The target is a bacterial DUF1893 domain-containing protein.

Target sequence: MDHLQEAVRKLSETDATFVAVNNDRIIESHERGIAPILTLLLTEPEALRGASVADKVIGKAAALLLIYAGVDHLHAKTISEHAVSVLSEHPVSYSFGQKVPFIVNRKGDGICPMEKQVLNITDPKKAFEILRVGMEL

Starting nanobody, numbered sequentially along the chain: QVQLQESGGGLVQAGGSLRLSCAASGSISSIIAMGWYRQAPGKQRELVAVIARGWTEYADSVKGRFTISRDNAKNTVYLQMDSLRPEDTAVYYCNAWSSPDDPAQYWGQGTQVTVSS

Backbone model:
């Protein structure tokens, strides 16, 4: 079973929101949003390099962080149009269950604040620098 | 269930204008966003514009020419299309979606817009 198929299987069979698989490691998280990705980038910067990732929801912020982390393959249960736009400009392979116009905020009535911060950003490194500031507080 | 009914399509000369309407009915209280997609013959369906509370967005190809708006009292979304070009020719579909945790998407039947030179 390839790493992406394993990540997707774990995501569907457990309560995890994020699963990453590489050669000798499976990383699961139940936290929402971009927190699993940011935490790994801040504490284990190389953990996601070359990994296969399955995530329940991938917006532009998550996509840019995963590109910055060096992920090779990803699958999203739900992906945003903004995420597809940036992923299509990079060599990462991706698939999804459904595509939505944008990622909503927690209240369900507008765009997610993390998505707003990166709407005009195309450089993954710049996205990481901006998003890490909000996370470190 | 949500039903979407588009209207306002038709034939228009290049440089002209059209206003599309999309009326939502049924179980509409869970709808968080509405928008317009379009599909030209032989092309994939593409996002044109989307509106939600405090948020609007447009495809780059229509920015400055198209305006999306919503009348909450009528549960109707409008797409004002100005400075129309032959490449805007497509079937325009209204789209609505609900619930951020497990989104349901609804589609209208489409309305034809044809822009002649």
């Amino acid at each position: 079973m390839d790493h992406l198929q394993e990540a997707v299987r774990k995501l569907s069979e457990t309560d995890a929101t994020f699963v990453a698989v590489n050669n000798d490691r499976i990383i699961e998280s139940h936290e929402r949003g971009i927190a699993p990705i940011l935490t790994l980038l801040l504490t284990e910067p190389e953990a996601l390099r070359g990994a296969s990732v399955a995530d329940k929801v991938i917006g532009k912020a998550a996509a840019l962080l995963l590109i910055y982390a060096g992920v090779d393959h990803l699958h999203a249960k739900t992906i945003s149009e903004h995420a597809v736009s940036v992923l299509s400009e990079h060599p990462v392979s991706y698939s999804f269950g459904q595509k939505v116009p944008f990622i909503v905020n927690r209240k369900g009535d507008g765009i997610c604040p993390m998505e707003k911060q990166v709407l005009n950003i195309t450089d993954p490194k710049k996205a990481f620098e901006i998003l890490r500031v909000g996370m470190e507080l | 269930q949500v039903q979407l009914q588009e209207s306002g399509g038709g034939l228009v000369q290049a440089g002209g204008s059209l206003r599309l309407s999309c009326a939502a009915s049924g179980s509409i209280s869970s709808i968080i966003a509405m928008g317009w997609y379009r599909q030209a013959p032989g092309k994939q369906r593409e996002l044109v514009a989307v509106i939600a509370r405090g948020w609007t967005e447009y495809a780059d190809s229509v920015k400055g020419r198209f305006t999306i708006s919503r009348d909450n009292a009528k549960n109707t979304v409008y797409l004002q299309m100005d400075s129309l070009r032959p490449e805007d020719t497509a079937v325009y579909y209204c789209n609505a979606w609900s619930s951020p945790d497990d989104p349901a998407q609804y589609w209208g039947q489409g309305t034809q817009v044809t822009v002649s030179s």

Every structure and every effect on binding described here is a computational prediction, not a measurement.

## Step 1

The binder takes I32→V in CDR1 and W97→F in CDR3. I32 rests on target V104, and W97 covers target V100, P101, F102 and V104. Predicted affinity increases over the starting design, making this variant the incumbent. V32 adds target G108, while F97 keeps all but V100. Smaller hydrophobic side chains may settle well here, though neither mutation is tested alone.

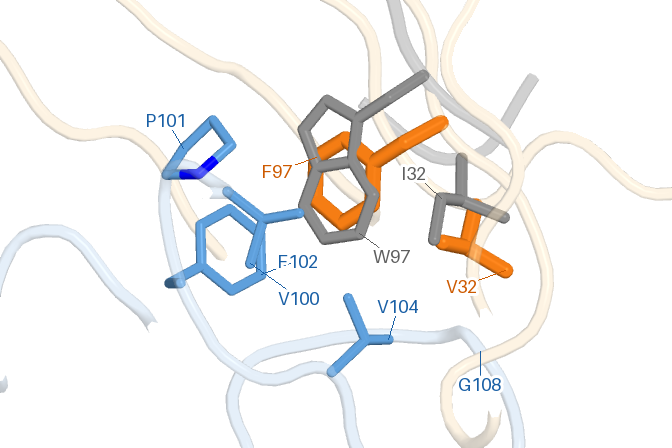
W97→F and I32→V near target V100, P101, F102, V104 and G108, with old side chains gray, new ones orange and target residues blue. The close-ups each come from a single predicted structure, whose polar contacts are dashed; the text counts only contacts that most of the models share.

## Step 2

V32→R and F97→K replace residues that share target V104, and D101→G removes a CDR3 salt bridge to target R32. Predicted binding gets much worse, with no reliable pose. Placing positive charges against a nonpolar patch is a likely cost, as is losing the ion pair.

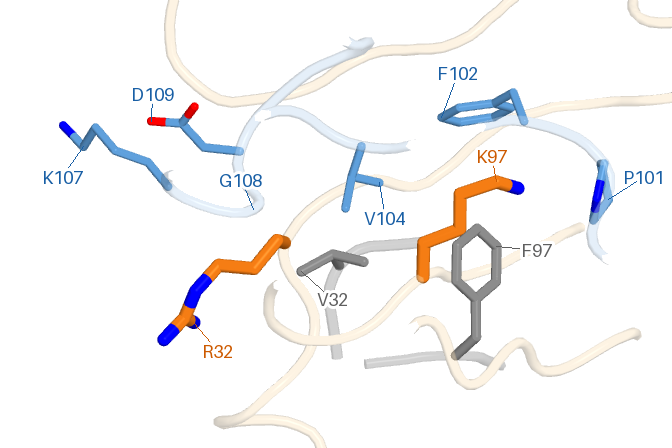
V32→R and F97→K near target P101, F102, V104 and G108.

## Step 3

The mutations are V32→L, A52→L in CDR2, and F97→W. V32 touches target V104 and G108, A52 only F102, and F97 the P101–V104 stretch. The computed outcome is a gain, and the variant becomes the incumbent.

L52 spans target F102, V104 and D109, W97 regains V100, and L32 keeps only G108. Target F102 also trades contact with binder A33 for binder E57. Leucine plausibly fills space that alanine leaves empty, but the three mutations share the credit.

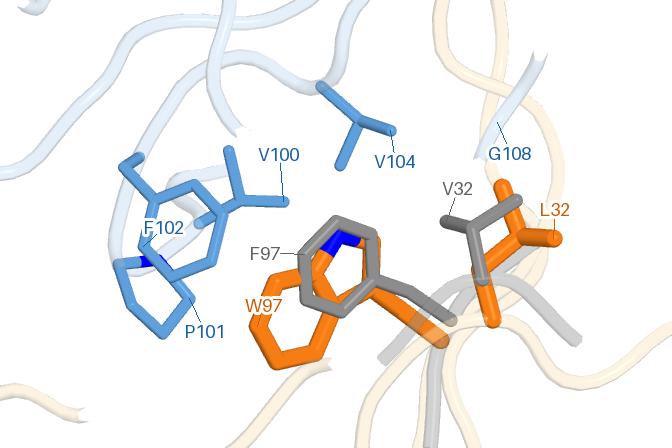
F97→W and V32→L near target V100, P101, F102, V104 and G108.

## Step 4

V50→F alters a CDR2 residue lying against target P101 and F102. P103→S alters a CDR3 proline that touches target T78 and Q98, hydrogen-bonding to the latter through its backbone. This variant is predicted to bind far worse and has no dependable placement. Phenylalanine may be too bulky, and serine may loosen the loop.

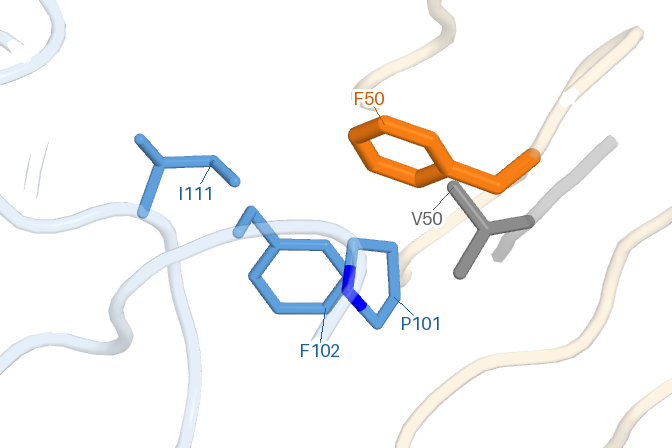
V50→F beside target P101, F102 and I111.

## Step 5

L52→Y and R53→H change CDR2 neighbors. L52 contacts target F102, V104 and D109, and R53 leans on D109. If both are introduced, binding is expected to weaken sharply. No convincing complex forms, perhaps because a rigid tyrosine ring cannot fit where leucine does.

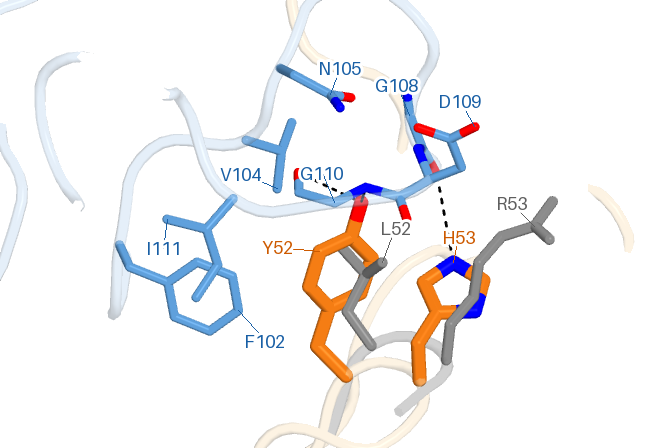
L52→Y and R53→H near target F102, V104 and D109.

## Step 6

In CDR3, P100→N replaces a proline against target V104 and N105, and D101→Y replaces an aspartate that now only grazes target V57 and T78. The pair is predicted to be detrimental to binding.

N100 hydrogen-bonds with target T78 and V104, and Y101 reaches target R32, K56, V57 and the G33 backbone. However, binder W97 loses target V104. The new contacts may come at the price of a rearranged loop and poorer central packing.

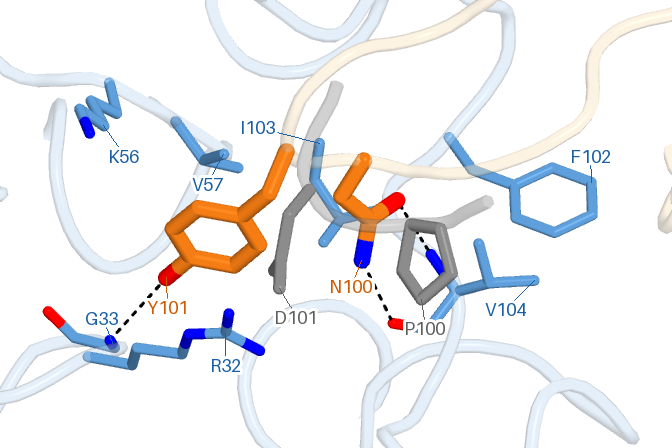
P100→N and D101→Y near target R32, G33, K56, V57 and V104.

## Step 7

L52→H and W55→I alter two CDR2 residues that meet target F102, with W55 also covering target I111, K116 and L119. Modelled affinity falls far below the incumbent's, and the pose is uncertain. Histidine brings polarity to a hydrophobic site, and isoleucine probably cannot match tryptophan's reach.

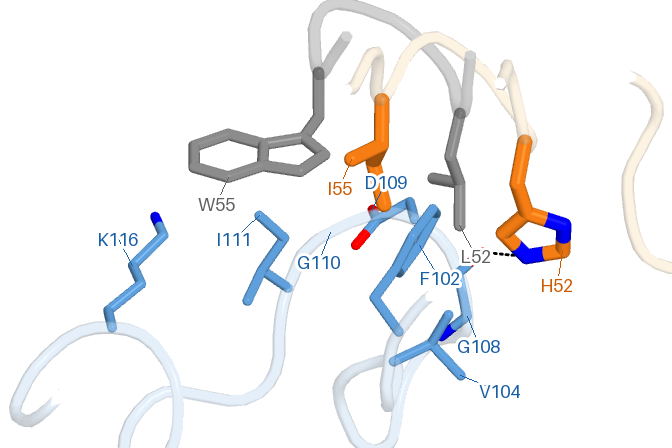
L52→H and W55→I near target F102, V104, I111 and K116.

## Step 8

L32→V shortens the residue touching target G108, and W97→Y changes the ring over target V100, P101, F102 and V104. Predicted binding gets much worse, leaving no trustworthy pose. V32 is tolerated in step 1, so suspicion falls on the tyrosine hydroxyl, which may be buried without a partner.

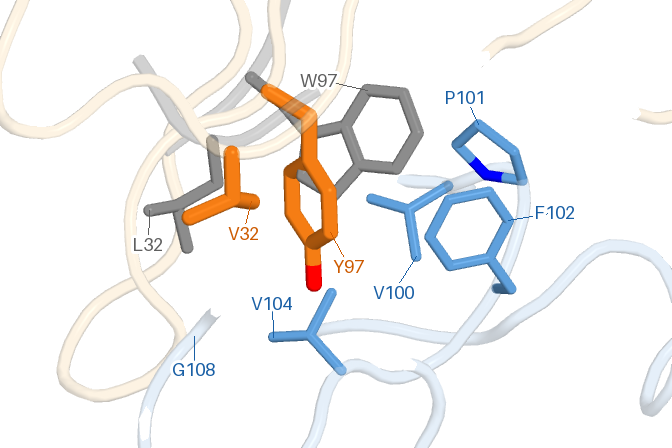
W97→Y and L32→V near target V100, P101, F102, V104 and G108.

## Step 9

L52→I reshapes the side chain on target F102, V104 and D109, while P103→R replaces the proline on target T78 and Q98. The computed result is a large loss, without a credible binding mode. Isoleucine branches closer to the backbone and may fit poorly, but the long, charged arginine could equally be responsible.

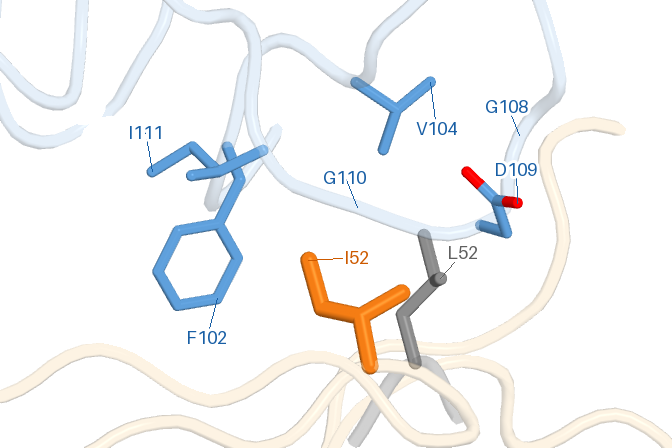
L52→I near target F102, V104 and D109.

## Step 10

P100→K and P103→T remove both CDR3 prolines, the first touching target V104 and N105, the second T78 and Q98. The variant is predicted to bind worse than the incumbent. K100 finds no stable partner, and T103 keeps the backbone hydrogen bond to target Q98 but loses the packing. The prolines probably supply both contact surface and loop shape.

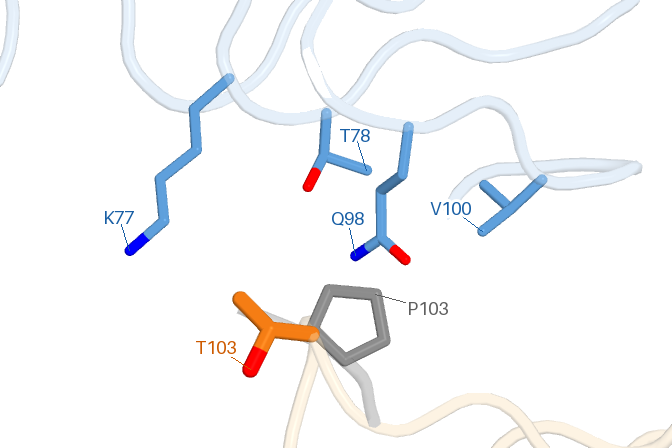
P103→T near target K77, T78, Q98 and V100.

## Step 11

L52→Q changes the leucine on target F102, V104 and D109. E57→K changes a CDR2 glutamate that hydrogen-bonds to target H82 and touches F102. With both in place, binding is expected to weaken greatly, and no clear pose emerges. Glutamine offers less nonpolar surface, and lysine cannot accept a hydrogen bond as glutamate can.

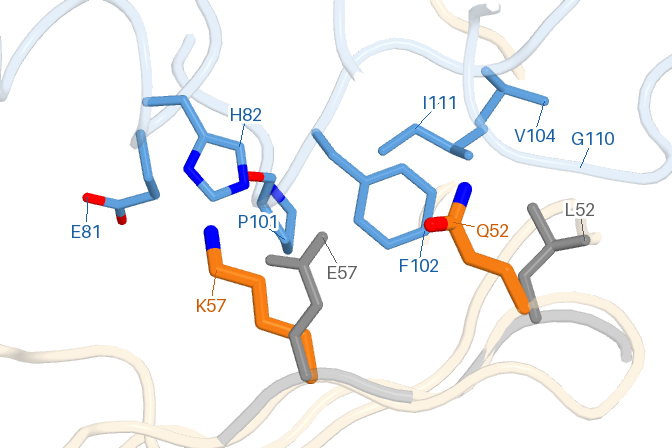
L52→Q and E57→K, laid onto the incumbent's pose, near target H82, F102 and V104.

## Step 12

R53→N replaces the arginine resting on target D109, and W97→F again shrinks the ring over target V100, P101, F102 and V104. The pair is predicted to benefit binding and is carried forward.

N53 hydrogen-bonds to the backbone of target D109, F97 retains all four partners, and binder Q105 gains target V100. A short amide seems well matched to this target loop, though its effect is not separated from that of F97.

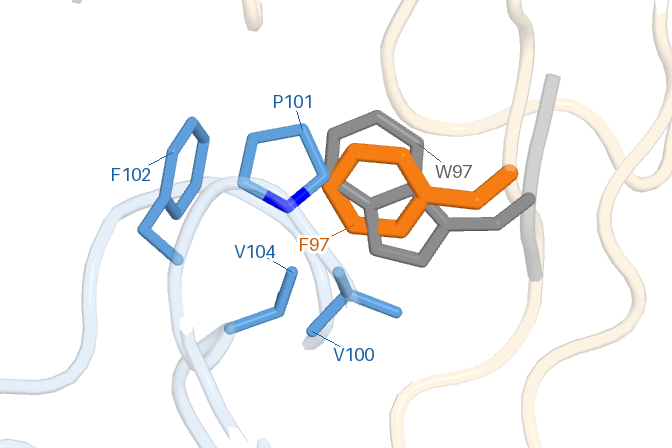
W97→F against target V100, P101, F102 and V104.

## Step 13

F97→W enlarges that same ring, and P100→R replaces a proline touching target V104. Predicted affinity decreases relative to the incumbent.

R100 contacts target V104 and R106 but sits close to the like charge of target R32. W97 holds only target P101 and F102, and binder Q105 loses target V100. Since tryptophan is accommodated earlier, repulsion and loss of the proline are the likelier causes.

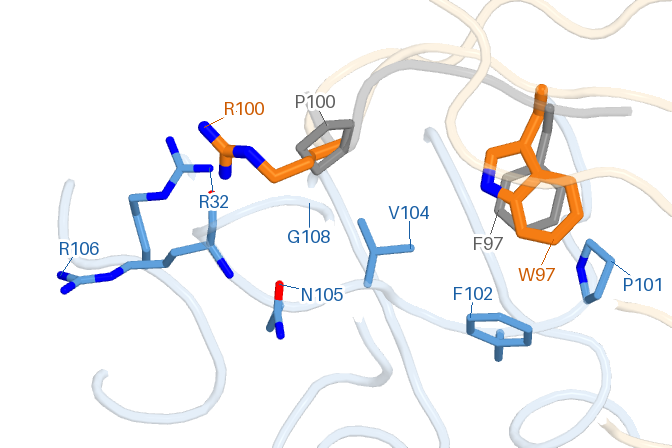
F97→W and P100→R near target R32, P101, F102, V104 and R106.

## Step 14

The mutations are L52→F, N95→F in CDR3, and P100→D. L52 contacts target F102, V104, D109 and G110, N95 brushes target P101, and P100 rests on target V104. Predicted binding gets far worse, with no settled pose. Two added rings may overcrowd the interface, and aspartate is an unlikely partner for valine.

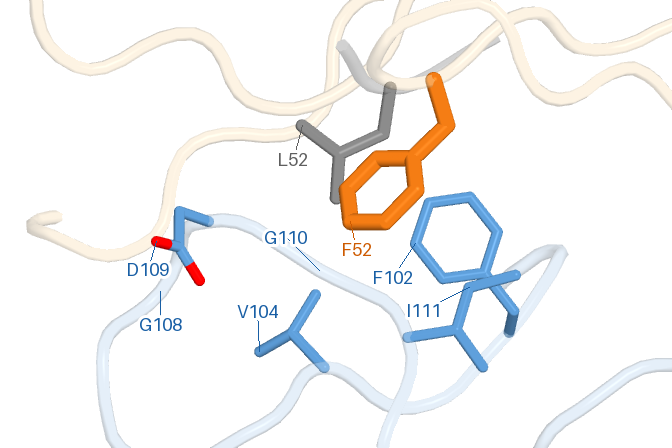
L52→F near target F102, V104, D109 and G110.

## Step 15

V50→I adds a carbon against target P101 and F102, and D102→W removes a CDR3 salt bridge to target K77. The modelled outcome is a heavy loss, and the binder cannot be placed reliably. Binder position 50 may have no spare room, or the missing ion pair may matter more.

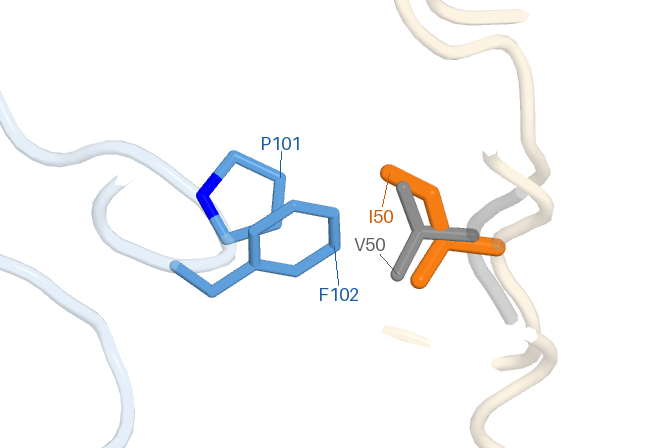
V50→I beside target P101 and F102.

## Step 16

G54→D and T56→I change CDR2 residues that make no consistent contact with the target. The variant is predicted to bind better and becomes the incumbent. Neither new residue touches the target steadily, so contacts do not explain the gain. An effect on loop shape around binder W55 is possible.

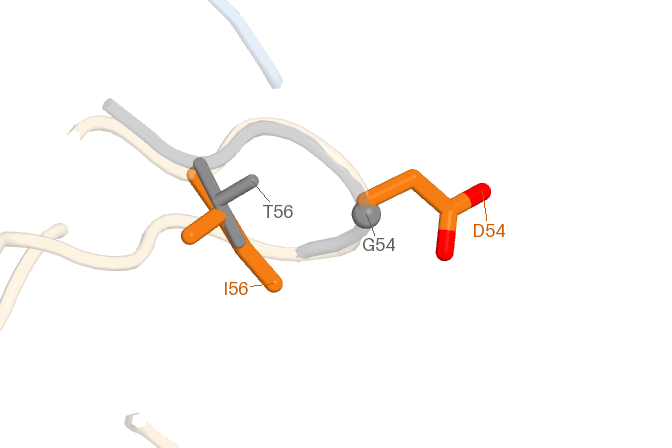
G54→D and T56→I, with no target residue near enough to be drawn.

## Step 17

L52→M, E57→Y and D102→G alter three contacts: packing around target F102 and V104, the hydrogen bond to target H82, and the salt bridge to target K77. Together they are expected to weaken binding severely, and no reliable pose remains. Losing two polar anchors could account for this, whatever methionine contributes.

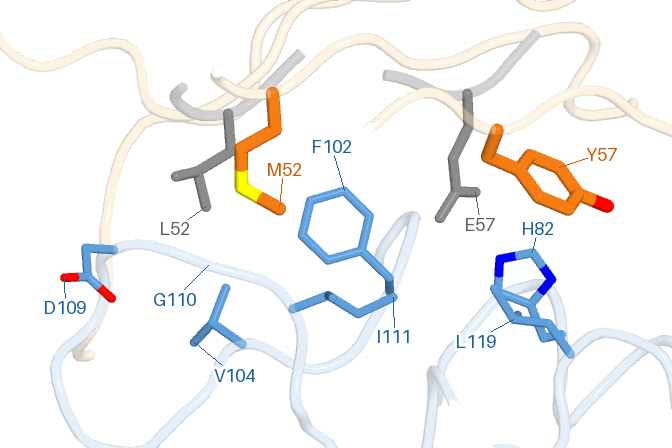
L52→M and E57→Y near target H82, F102, V104 and I111.

## What the target wants

The best design comes from step 16 and carries I32→L, A52→L, R53→N, G54→D, T56→I and W97→F. Its modelled interface is confident, and its predicted binding is far better than at the start.

Final sequence: QVQLQESGGGLVQAGGSLRLSCAASGSISSILAMGWYRQAPGKQRELVAVILNDWIEYADSVKGRFTISRDNAKNTVYLQMDSLRPEDTAVYYCNAFSSPDDPAQYWGQGTQVTVSS

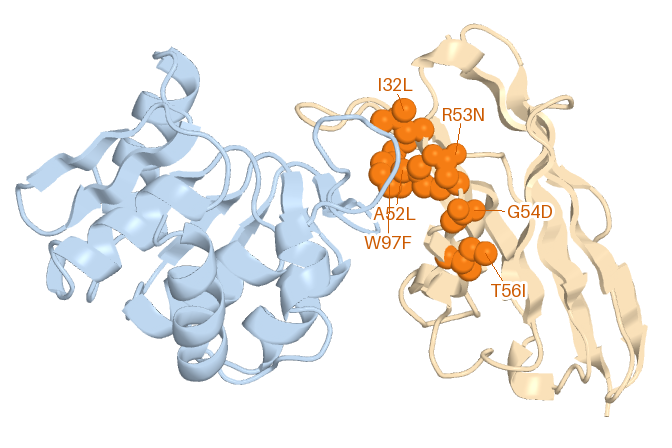
The final complex, with the target pale blue, the binder pale orange and side chains that differ from the start as orange spheres.

The predictions favor close hydrophobic cover of target V100, P101, F102 and V104. The binder supplies it with compact V50, L52, and phenylalanine or tryptophan at 97, while its W55 extends to target I111 and L119. An aliphatic residue suits binder position 32, and prolines suit 100 and 103.

Around this core, the favored polar pairs are binder Y37 with target E81, N53 with the target D109 backbone, E57 with target H82, and Q105 with target Q98 and K99. Binder D101 and D102 form salt bridges with target R32 and K77.

Because mutations always arrive in groups, the cautions are inferences. The predictions argue against charges or hydroxyls on the hydrophobic patch, extra bulk at binder 50, replacing L52 or either CDR3 proline, a positive charge near target R32, and removing the binder's acidic anchors.